# Changing an antibody Fv against an acyl carrier protein

The target is an acyl carrier protein from an Omnitrophica bacterium. Its binding site combines helical surface with loops and mixes acidic, aromatic and aliphatic side chains.

Target sequence: MKTDEILHVIYDVIDDFNEEYDDYHLEKNPNTILFGPGRQLDSLGFVNLIVAVEERLCDETGQSLTLADEKAMSRQNSPFRTIATLSEYIQSRLEEQS

Starting Fv: VH: EVQLVQSGAEVKKPGASVKVSCKASGYTFTSRSIYWVRQAPGQGLEWIGEIFPKNSLTNFNEKFKSRATLTVDTSTSTAYLELSSLRSEDTAVYYCARGTHFEYWGQGTLVTVSS VL: DIQMTQSPSSLSASVGDRVTITCKASQNVDGDLAWFQQKPGKAPKGLIYSYDKLQSGVPSRFSGSGSGTDFTLTISSLQPEDFATYYCQQSSILKYTFGQGTKVEIK

In silico complex, binder last:
Amino acid sequence: MKTDEILHVIYDVIDDFNEEYDDYHLEKNPNTILFGPGRQLDSLGFVNLIVAVEERLCDETGQSLTLADEKAMSRQNSPFRTIATLSEYIQSRLEEQS
Amino acid sequence: EVQLVQSGAEVKKPGASVKVSCKASGYTFTSRSIYWVRQAPGQGLEWIGEIFPKNSLTNFNEKFKSRATLTVDTSTSTAYLELSSLRSEDTAVYYCARGTHFEYWGQGTLVTVSS
Amino acid sequence: DIQMTQSPSSLSASVGDRVTITCKASQNVDGDLAWFQQKPGKAPKGLIYSYDKLQSGVPSRFSGSGSGTDFTLTISSLQPEDFATYYCQQSSILKYTFGQGTKVEIK
């Protein structure tokens, strides 16, 4: 799956999230902060977003990918920090499974 | 304006359970986690757990996971903490809080556990 | 499990003093650190989030700094309403840990 296709999945999830929750206006931008300092999401809001991305990726690729992983989330340079780093992480994880 | 209004003080015996309520207003209740924090007399703050009201997803401090239950009633915009098997060490003020950075707090609920 | 240790546990100060409170984490918290103020009989009030960002309505005499494991709350000129207990908090791994508190008392 190409980076642009992964970004599209993330942006679609963000659109659904912004419609559903009136307190959030997440920007569809590679630099948008999802996790760590500067985030809009509370911790469980973030977990819910990541699970929605997992579900959408499964629907689009047929691959069951678990992204919500405590070890990855606790890393100093978390792959969940921004939309860009999340997209790169997803791409690498999808390549590992194929 | 965001407000969190908690239920009144409780006195319980050891071994009982207590259920503290937190009624929220001034925002979309389902959109943000509710946190629970307690403070024993003369002591610091201790996080108990959190719940995301839309789907009741929870996350707990491991210390409380076996005795604490977090629930919500979205029709009344109310969150609940139930703590079972109470001990004298559970005597504390129990707070609910909300917001990514704990911006809003309830007034606290004193729970006293004594024989 | 991340432990948060504040220093000092208490201090006495006069109005106008510069007050510094430190918070040390047992491991890197990646700047996901907050400071709270609590007065007797009241709920805590947020002062600082993301280690150096002021909460809305917090006076500019409050500031936060630090990195990695070591963080500082500074009150540049202590006011009568600042006599309270201060807590740091981390949230870097989907868990929330408070420091034990620092009581700031009038000298």

Numbering is sequential along each chain. Binder residues are marked VH or VL, and all others belong to the target. Every structure and binding outcome here comes from a prediction model, not from measurement.

## Step 1: VH Ser31Asp/Arg32Ser

Problem: What happens when CDR-H1 gains an acid and loses a base?

Solution: The pair is predicted to boost binding and becomes the running best. VH Ser31 hydrogen-bonded to Asp23 and Tyr24, while VH Arg32 bonded to the Asp23 backbone and lay against Tyr24. Now VH Asp31 bonds to the backbone of Asp22 and Asp23, and VH Ser32 only grazes Asp42. VH Thr28 also gains a bond to Asp23. These bonds may outweigh the repulsion between neighbouring acids.

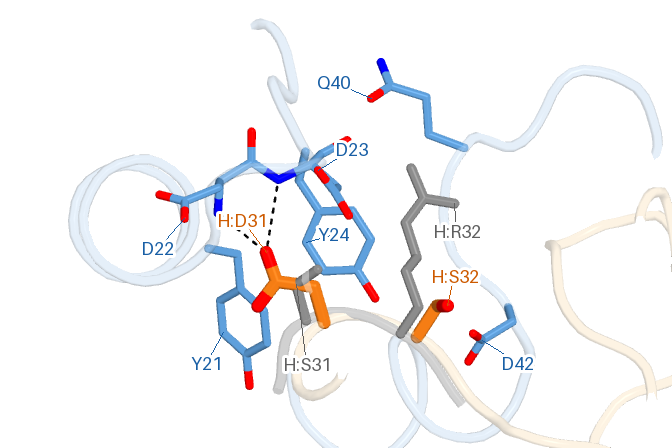
VH Ser31Asp/Arg32Ser beside target Tyr21 through Tyr24, with old side chains gray, new ones orange and target residues blue. In every panel, a dashed line is a polar contact in that particular model; the discussion ignores those that don't recur across predictions.

## Step 2: VH Asp31Met, VL Asp30Leu

Problem: How does the design fare with two acids made hydrophobic?

Solution: Predicted binding is about the same, so the running best stays. VH Met31 gives up the backbone bonds but rests against Phe17, Glu20 and Tyr21. VL position 30 shifts its contact from Phe35 to Gln76. New packing and less repulsion may offset the lost bonds.

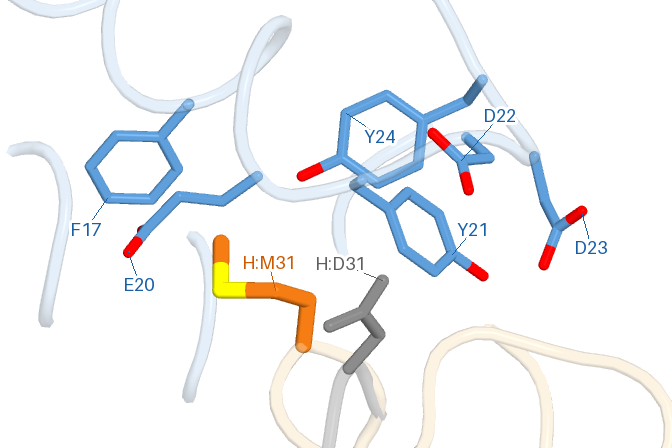
VH Asp31Met with target Phe17 and Glu20 through Tyr24.

## Step 3: VH Asp31Ala, VL Tyr96Leu

Problem: What follows from trimming an acid and making a tyrosine aliphatic?

Solution: The predicted effect is strongly negative. VH Ala31 keeps only the Tyr21 contact, with neither aspartate's bonding ability nor methionine's reach. VL Leu96 has no hydroxyl to continue the tyrosine's bond to Ser43. Either loss could be responsible.

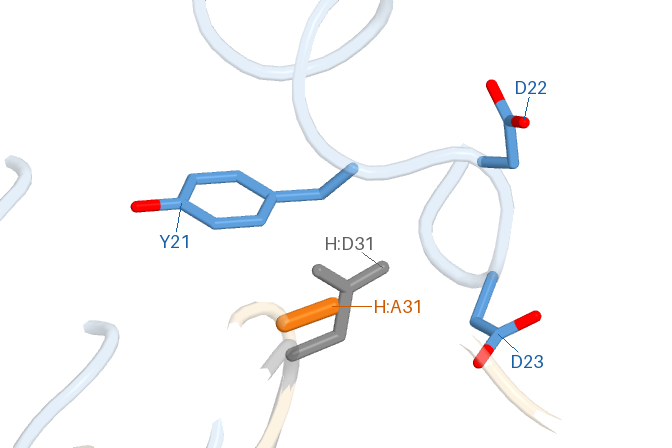
VH Asp31Ala with target Tyr21, Asp22 and Asp23.

## Step 4: VH Tyr35Lys/Thr100Pro

Problem: What do a lysine in CDR-H1 and a proline in CDR-H3 bring?

Solution: This variant is predicted to bind far more weakly. VH Lys35 forms a salt bridge with Asp42, which the tyrosine only brushed. But VH Thr100 lay along Arg39 through Asp42 and bonded to the backbone of Gln40 and Asp42. Proline, unable to donate a hydrogen bond, loses those links and sits against Asp23, Tyr24 and Asp42. The salt bridge apparently cannot compensate.

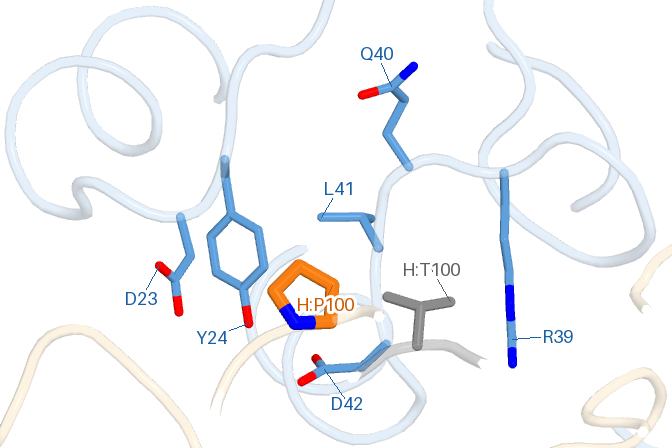
VH Thr100Pro with target Asp23, Tyr24 and Arg39 through Asp42.

## Step 5: VH Tyr35Asn, VL Ile93Tyr

Problem: What if one chain loses a tyrosine and the other gains one?

Solution: The result is far inferior by the score, and the Fv docks differently. VH Asn35 has no lasting target contact. VL Ile93 sat among hydrophobic Phe35, Phe46 and Met73, whereas VL Tyr93 meets Phe35, Gly36, Pro37 and Gln76. The ring may fit that patch poorly, or VH Tyr35 may have supported the binding loops.

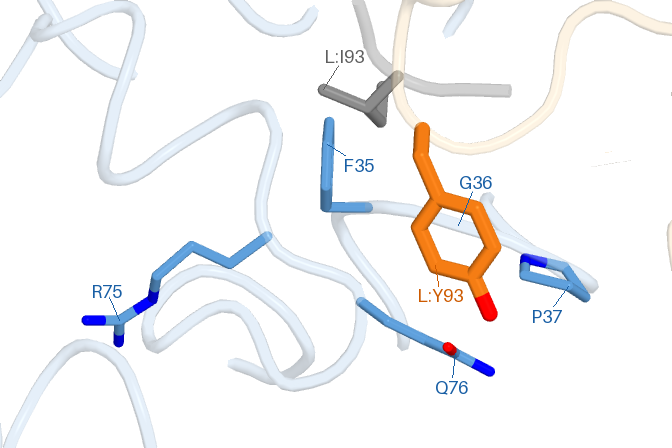
VL Ile93Tyr with target Phe35 through Pro37, Arg75 and Gln76, the old binder laid onto the new pose.

## Step 6: VH His101Tyr, VL Tyr51Asn

Problem: And if the tyrosine enters CDR-H3 while another leaves CDR-L2?

Solution: These changes are predicted to strengthen binding and are carried forward. VH His101 hardly reached Arg39, but the longer VH Tyr101 lies against it and hydrogen-bonds to the backbone of Gly38 and Arg39. VL position 51 loses its Pro37 contact, and salt bridges to Glu20 and Glu70 disappear. The new backbone bonds are a plausible source of the gain, though neither change is tested alone.

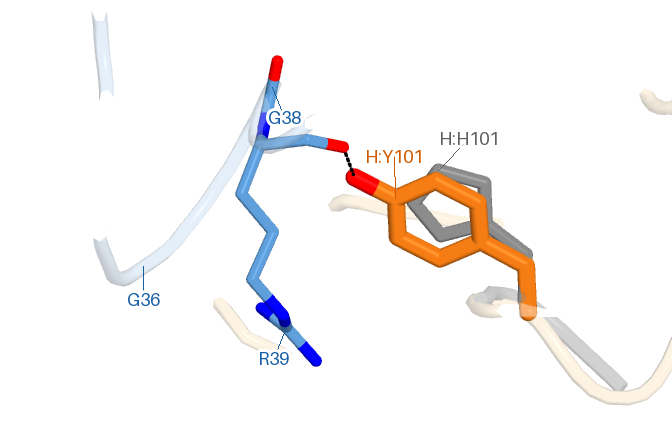
VH His101Tyr with target Gly36, Gly38 and Arg39.

## Step 7: VH Tyr35His/Thr100Phe

Problem: How do histidine and phenylalanine serve at these VH positions?

Solution: They are predicted to diminish binding sharply, and no reliable pose emerges. New contacts therefore cannot be read. Phenylalanine is bulky and lacks the hydroxyl with which VH Thr100 can engage the target backbone, but replacing VH Tyr35 may also contribute.

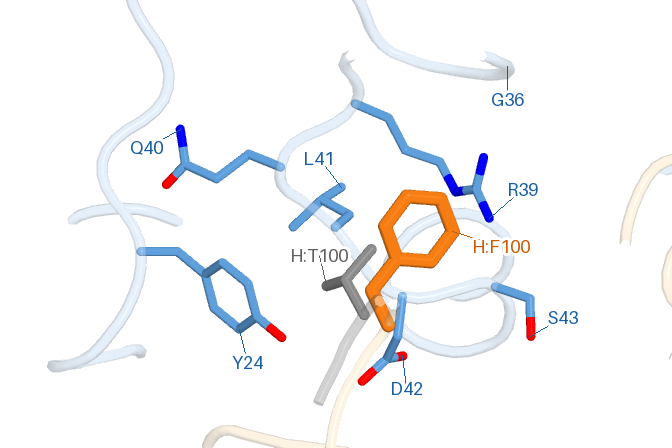
VH Thr100Phe laid onto the earlier pose, with target Tyr24, Gly36 and Arg39 through Ser43.

## Step 8: VL Asn28Asp/Gly31Asn

Problem: What does an extra charge and a new side chain do in CDR-L1?

Solution: The predicted effect is neutral, and the running best is unchanged. VL position 28 still touches Gln76, and VL position 31 still skims Pro37. Both seem peripheral enough to tolerate these polar replacements.

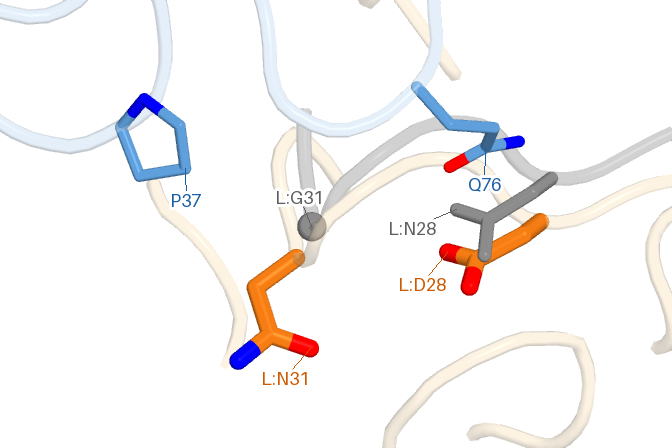
VL Asn28Asp/Gly31Asn with target Pro37 and Gln76.

## Step 9: VH Thr28Val/Ser32Leu

Problem: What if two CDR-H1 hydroxyl side chains become aliphatic?

Solution: The changes are predicted to weaken binding greatly. VH Val28 keeps the threonine's contact with Asp22 but loses its backbone bond to Asp23. VH Leu32, like the serine, makes only glancing contacts. Greasy groups may suit this acidic neighbourhood poorly, or may shift the loop.

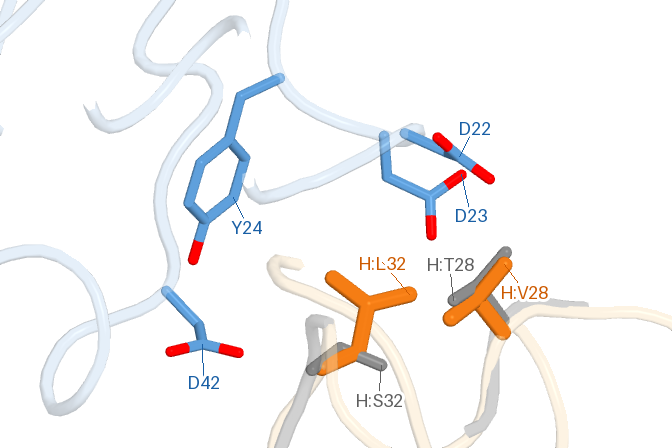
VH Thr28Val/Ser32Leu with target Asp22, Asp23, Tyr24 and Asp42.

## Step 10: VH Lys54Arg, VL Asp32Leu

Problem: What comes of exchanging one base for another and an acid for leucine?

Solution: The variant is superior by the score and becomes the running best. VH Arg54 rests on Tyr21, as the lysine did. VL Leu32 surrenders the aspartate's salt bridge with Arg39 but extends its packing from Gly36 to Pro37. An exposed salt bridge competes with water, so covering proline may be worth more, although the arginine could share the credit.

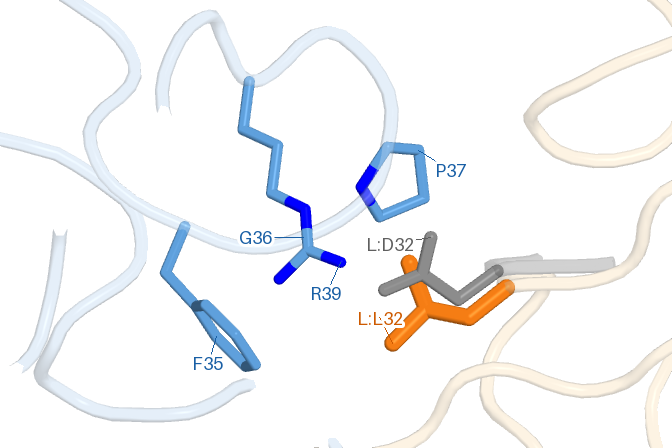
VL Asp32Leu with target Phe35, Gly36, Pro37 and Arg39.

## Step 11: VH Thr28Tyr/Arg54Asn

Problem: What happens when one VH side chain grows and another shortens?

Solution: The predicted effect is heavily negative, with no trustworthy docking to inspect. VH Thr28 had bonded to Asp22 and Asp23, and VH Arg54 had lain against Tyr21. A ring might crowd the acidic loop, and asparagine might fall short of Tyr21, but both ideas are conjecture.

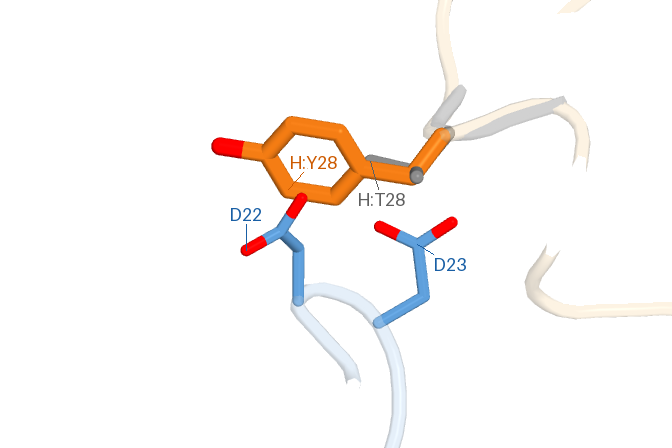
VH Thr28Tyr laid onto the earlier pose, with target Asp22 and Asp23.

## Step 12: VH Ser32Leu/Ile51Val

Problem: How does VH Leu32 fare alongside a conservative CDR-H2 change?

Solution: This design is predicted to bind much more weakly. Before and after, VH position 32 just reaches Tyr24 and Asp42, and VH position 51 just reaches Leu44. Nearby, VH Asp31 loses contact with Tyr24 and VH Thr100 with Gln40. The contacts explain little, but the shared outcome with step 9 casts suspicion on the leucine.

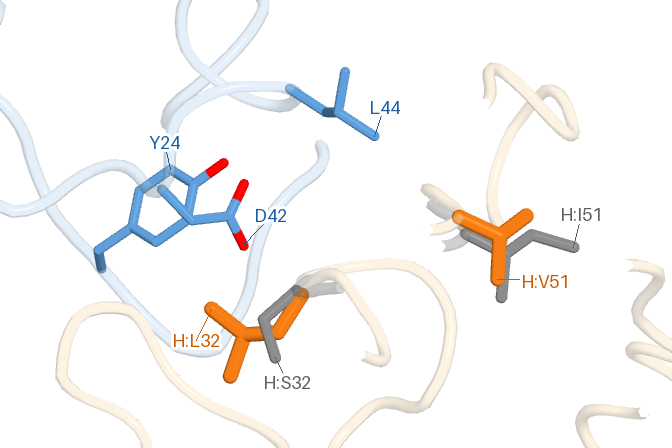
VH Ser32Leu/Ile51Val with target Tyr24, Asp42 and Leu44.

## Step 13: VH Asp31Ser/Tyr101His

Problem: What if these two positions return to their starting residues?

Solution: The reversions are predicted to diminish binding substantially. VH Ser31 retains only the Tyr21 contact, VH His101 loses the bond to the Arg39 backbone, and VH Thr28 lets go of Asp23. New salt bridges from VH Arg54 to Glu20 and VH Arg98 to Asp23 apparently do not replace those bonds.

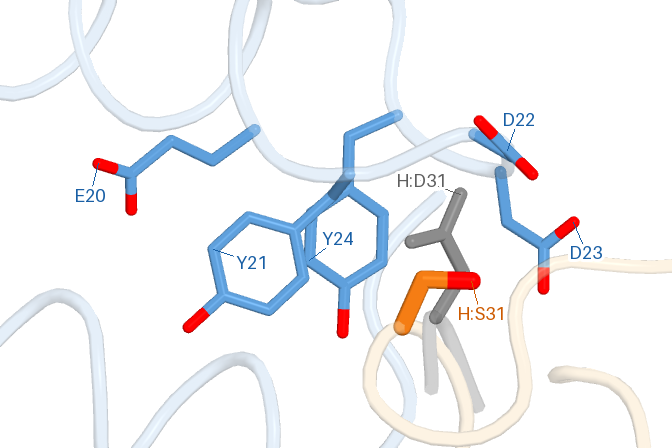
VH Asp31Ser with target Glu20 through Tyr24.

## Step 14: VH Phe52Met, VL Ser50Ala

Problem: What is the effect of removing a ring and a hydroxyl?

Solution: The variant is level by the score, so the running best stays. VH Phe52 touched Tyr21, Leu44 and Gly45, while methionine keeps only Leu44. VL Ala50 meets Pro37 as serine did. New hydrogen bonds from VH Ser32 to Tyr24 and VH Arg54 to Glu20 may balance the reduced packing.

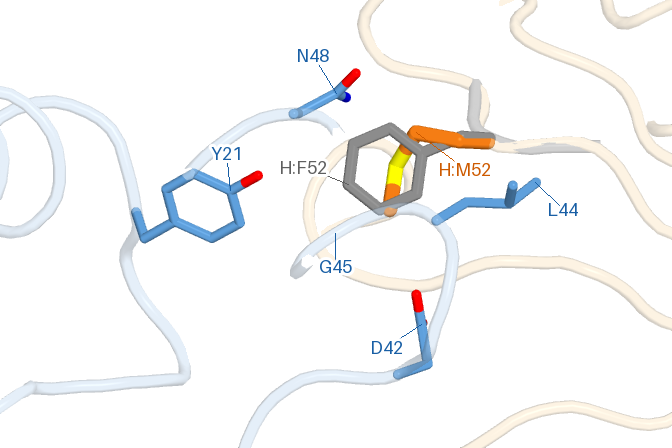
VH Phe52Met with target Tyr21, Asp42, Leu44, Gly45 and Asn48.

## Step 15: VH Asp31Ser/Ser32Arg

Problem: What does undoing step 1 do in the present background?

Solution: It is predicted to weaken binding severely. VH Arg32 forms a salt bridge with Asp23 and lies against Tyr24. However, VH Ser31 lacks the aspartate's bonds to the backbone of Asp22 and Asp23, and VH Thr28 loses Asp22. As in step 1, the backbone bonds appear to matter more than matching charges.

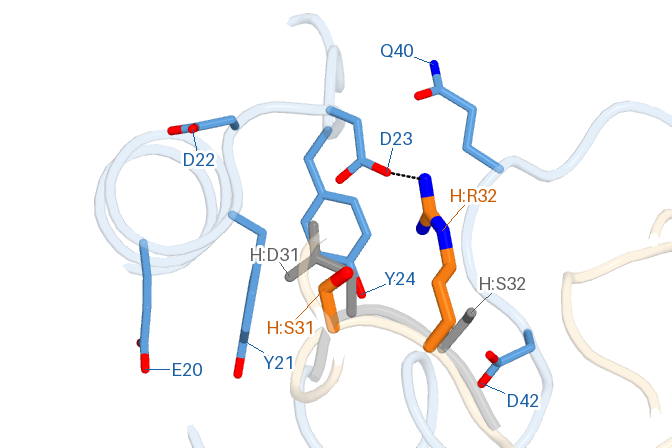
VH Asp31Ser/Ser32Arg with target Glu20 through Tyr24, Gln40 and Asp42.

## Step 16: VH Asp31Ser/Thr100Ile

Problem: What if VH Ser31 is paired with a different branched residue in CDR-H3?

Solution: The pair is markedly inferior by the score. VH Ile100 preserves threonine's packing along Arg39 through Asp42 but loses both hydrogen bonds, and VH Tyr101 loses its bond too. Shape alone seems insufficient, although VH Ser31, again touching only Tyr21, could account for the drop.

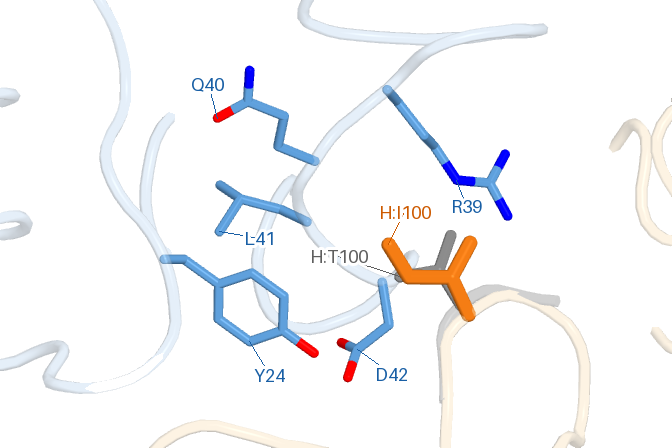
VH Thr100Ile with target Tyr24 and Arg39 through Asp42.

## Step 17: VH Arg54Lys/Leu57Asp

Problem: How does CDR-H2 respond to a restored lysine and a new acid?

Solution: The predicted effect is strongly negative, and the pose is too uncertain to interpret. VH Arg54 had touched Tyr21, and VH Leu57 had covered Leu44 and Val47. Since earlier running bests carried the lysine, the likelier cause is a charge facing that hydrophobic helix surface.

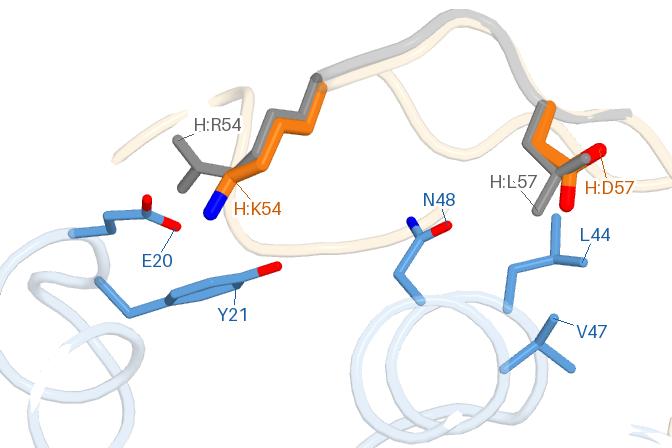
VH Arg54Lys/Leu57Asp laid onto the earlier pose, with target Glu20, Tyr21, Leu44, Val47 and Asn48.

## The resulting design

The overall best comes from step 10 and carries VH Ser31Asp/Arg32Ser/Lys54Arg/His101Tyr and VL Asp32Leu/Tyr51Asn. It is predicted to bind far more tightly than the start, with a confidently modelled interface.

Final Fv: VH: EVQLVQSGAEVKKPGASVKVSCKASGYTFTDSSIYWVRQAPGQGLEWIGEIFPRNSLTNFNEKFKSRATLTVDTSTSTAYLELSSLRSEDTAVYYCARGTYFEYWGQGTLVTVSS VL: DIQMTQSPSSLSASVGDRVTITCKASQNVDGLLAWFQQKPGKAPKGLIYSNDKLQSGVPSRFSGSGSGTDFTLTISSLQPEDFATYYCQQSSILKYTFGQGTKVEIK

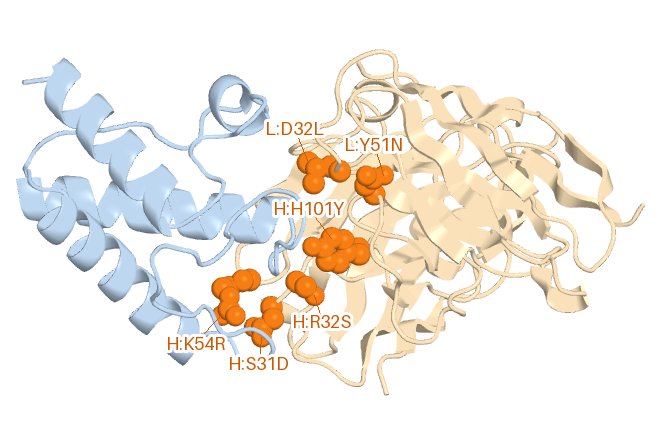
The final complex, with the target pale blue, the binder pale orange and side chains that differ from the start as orange spheres.

## What this target wants

Because the changes came in pairs, individual preferences are inferences. The predictions favor hydrogen bonds to two target loops. At Asp22 and Asp23, they favor VH Thr28 and Asp31 beside a small VH Ser32, with methionine a possible alternative at VH 31. Along Arg39 through Asp42, they favor the hydroxyl-bearing VH Thr100 and Tyr101, with VH Ser33 bonding to Asp42 and VL Tyr96 to neighbouring Ser43.

Around these bonds, they favor hydrophobic packing: VH Leu57 and phenylalanine or methionine at VH 52 against the Leu44 helix, VL Leu32 on Gly36 and Pro37, and VL Ile93 on Phe35 and Met73. A long base at VH 54 rests on Tyr21.

They disfavor replacing VH Tyr35 or Thr100, alanine or serine at VH 31, bulk at VH 32, an acid at VH 57, and trading bonds to the target backbone for salt bridges.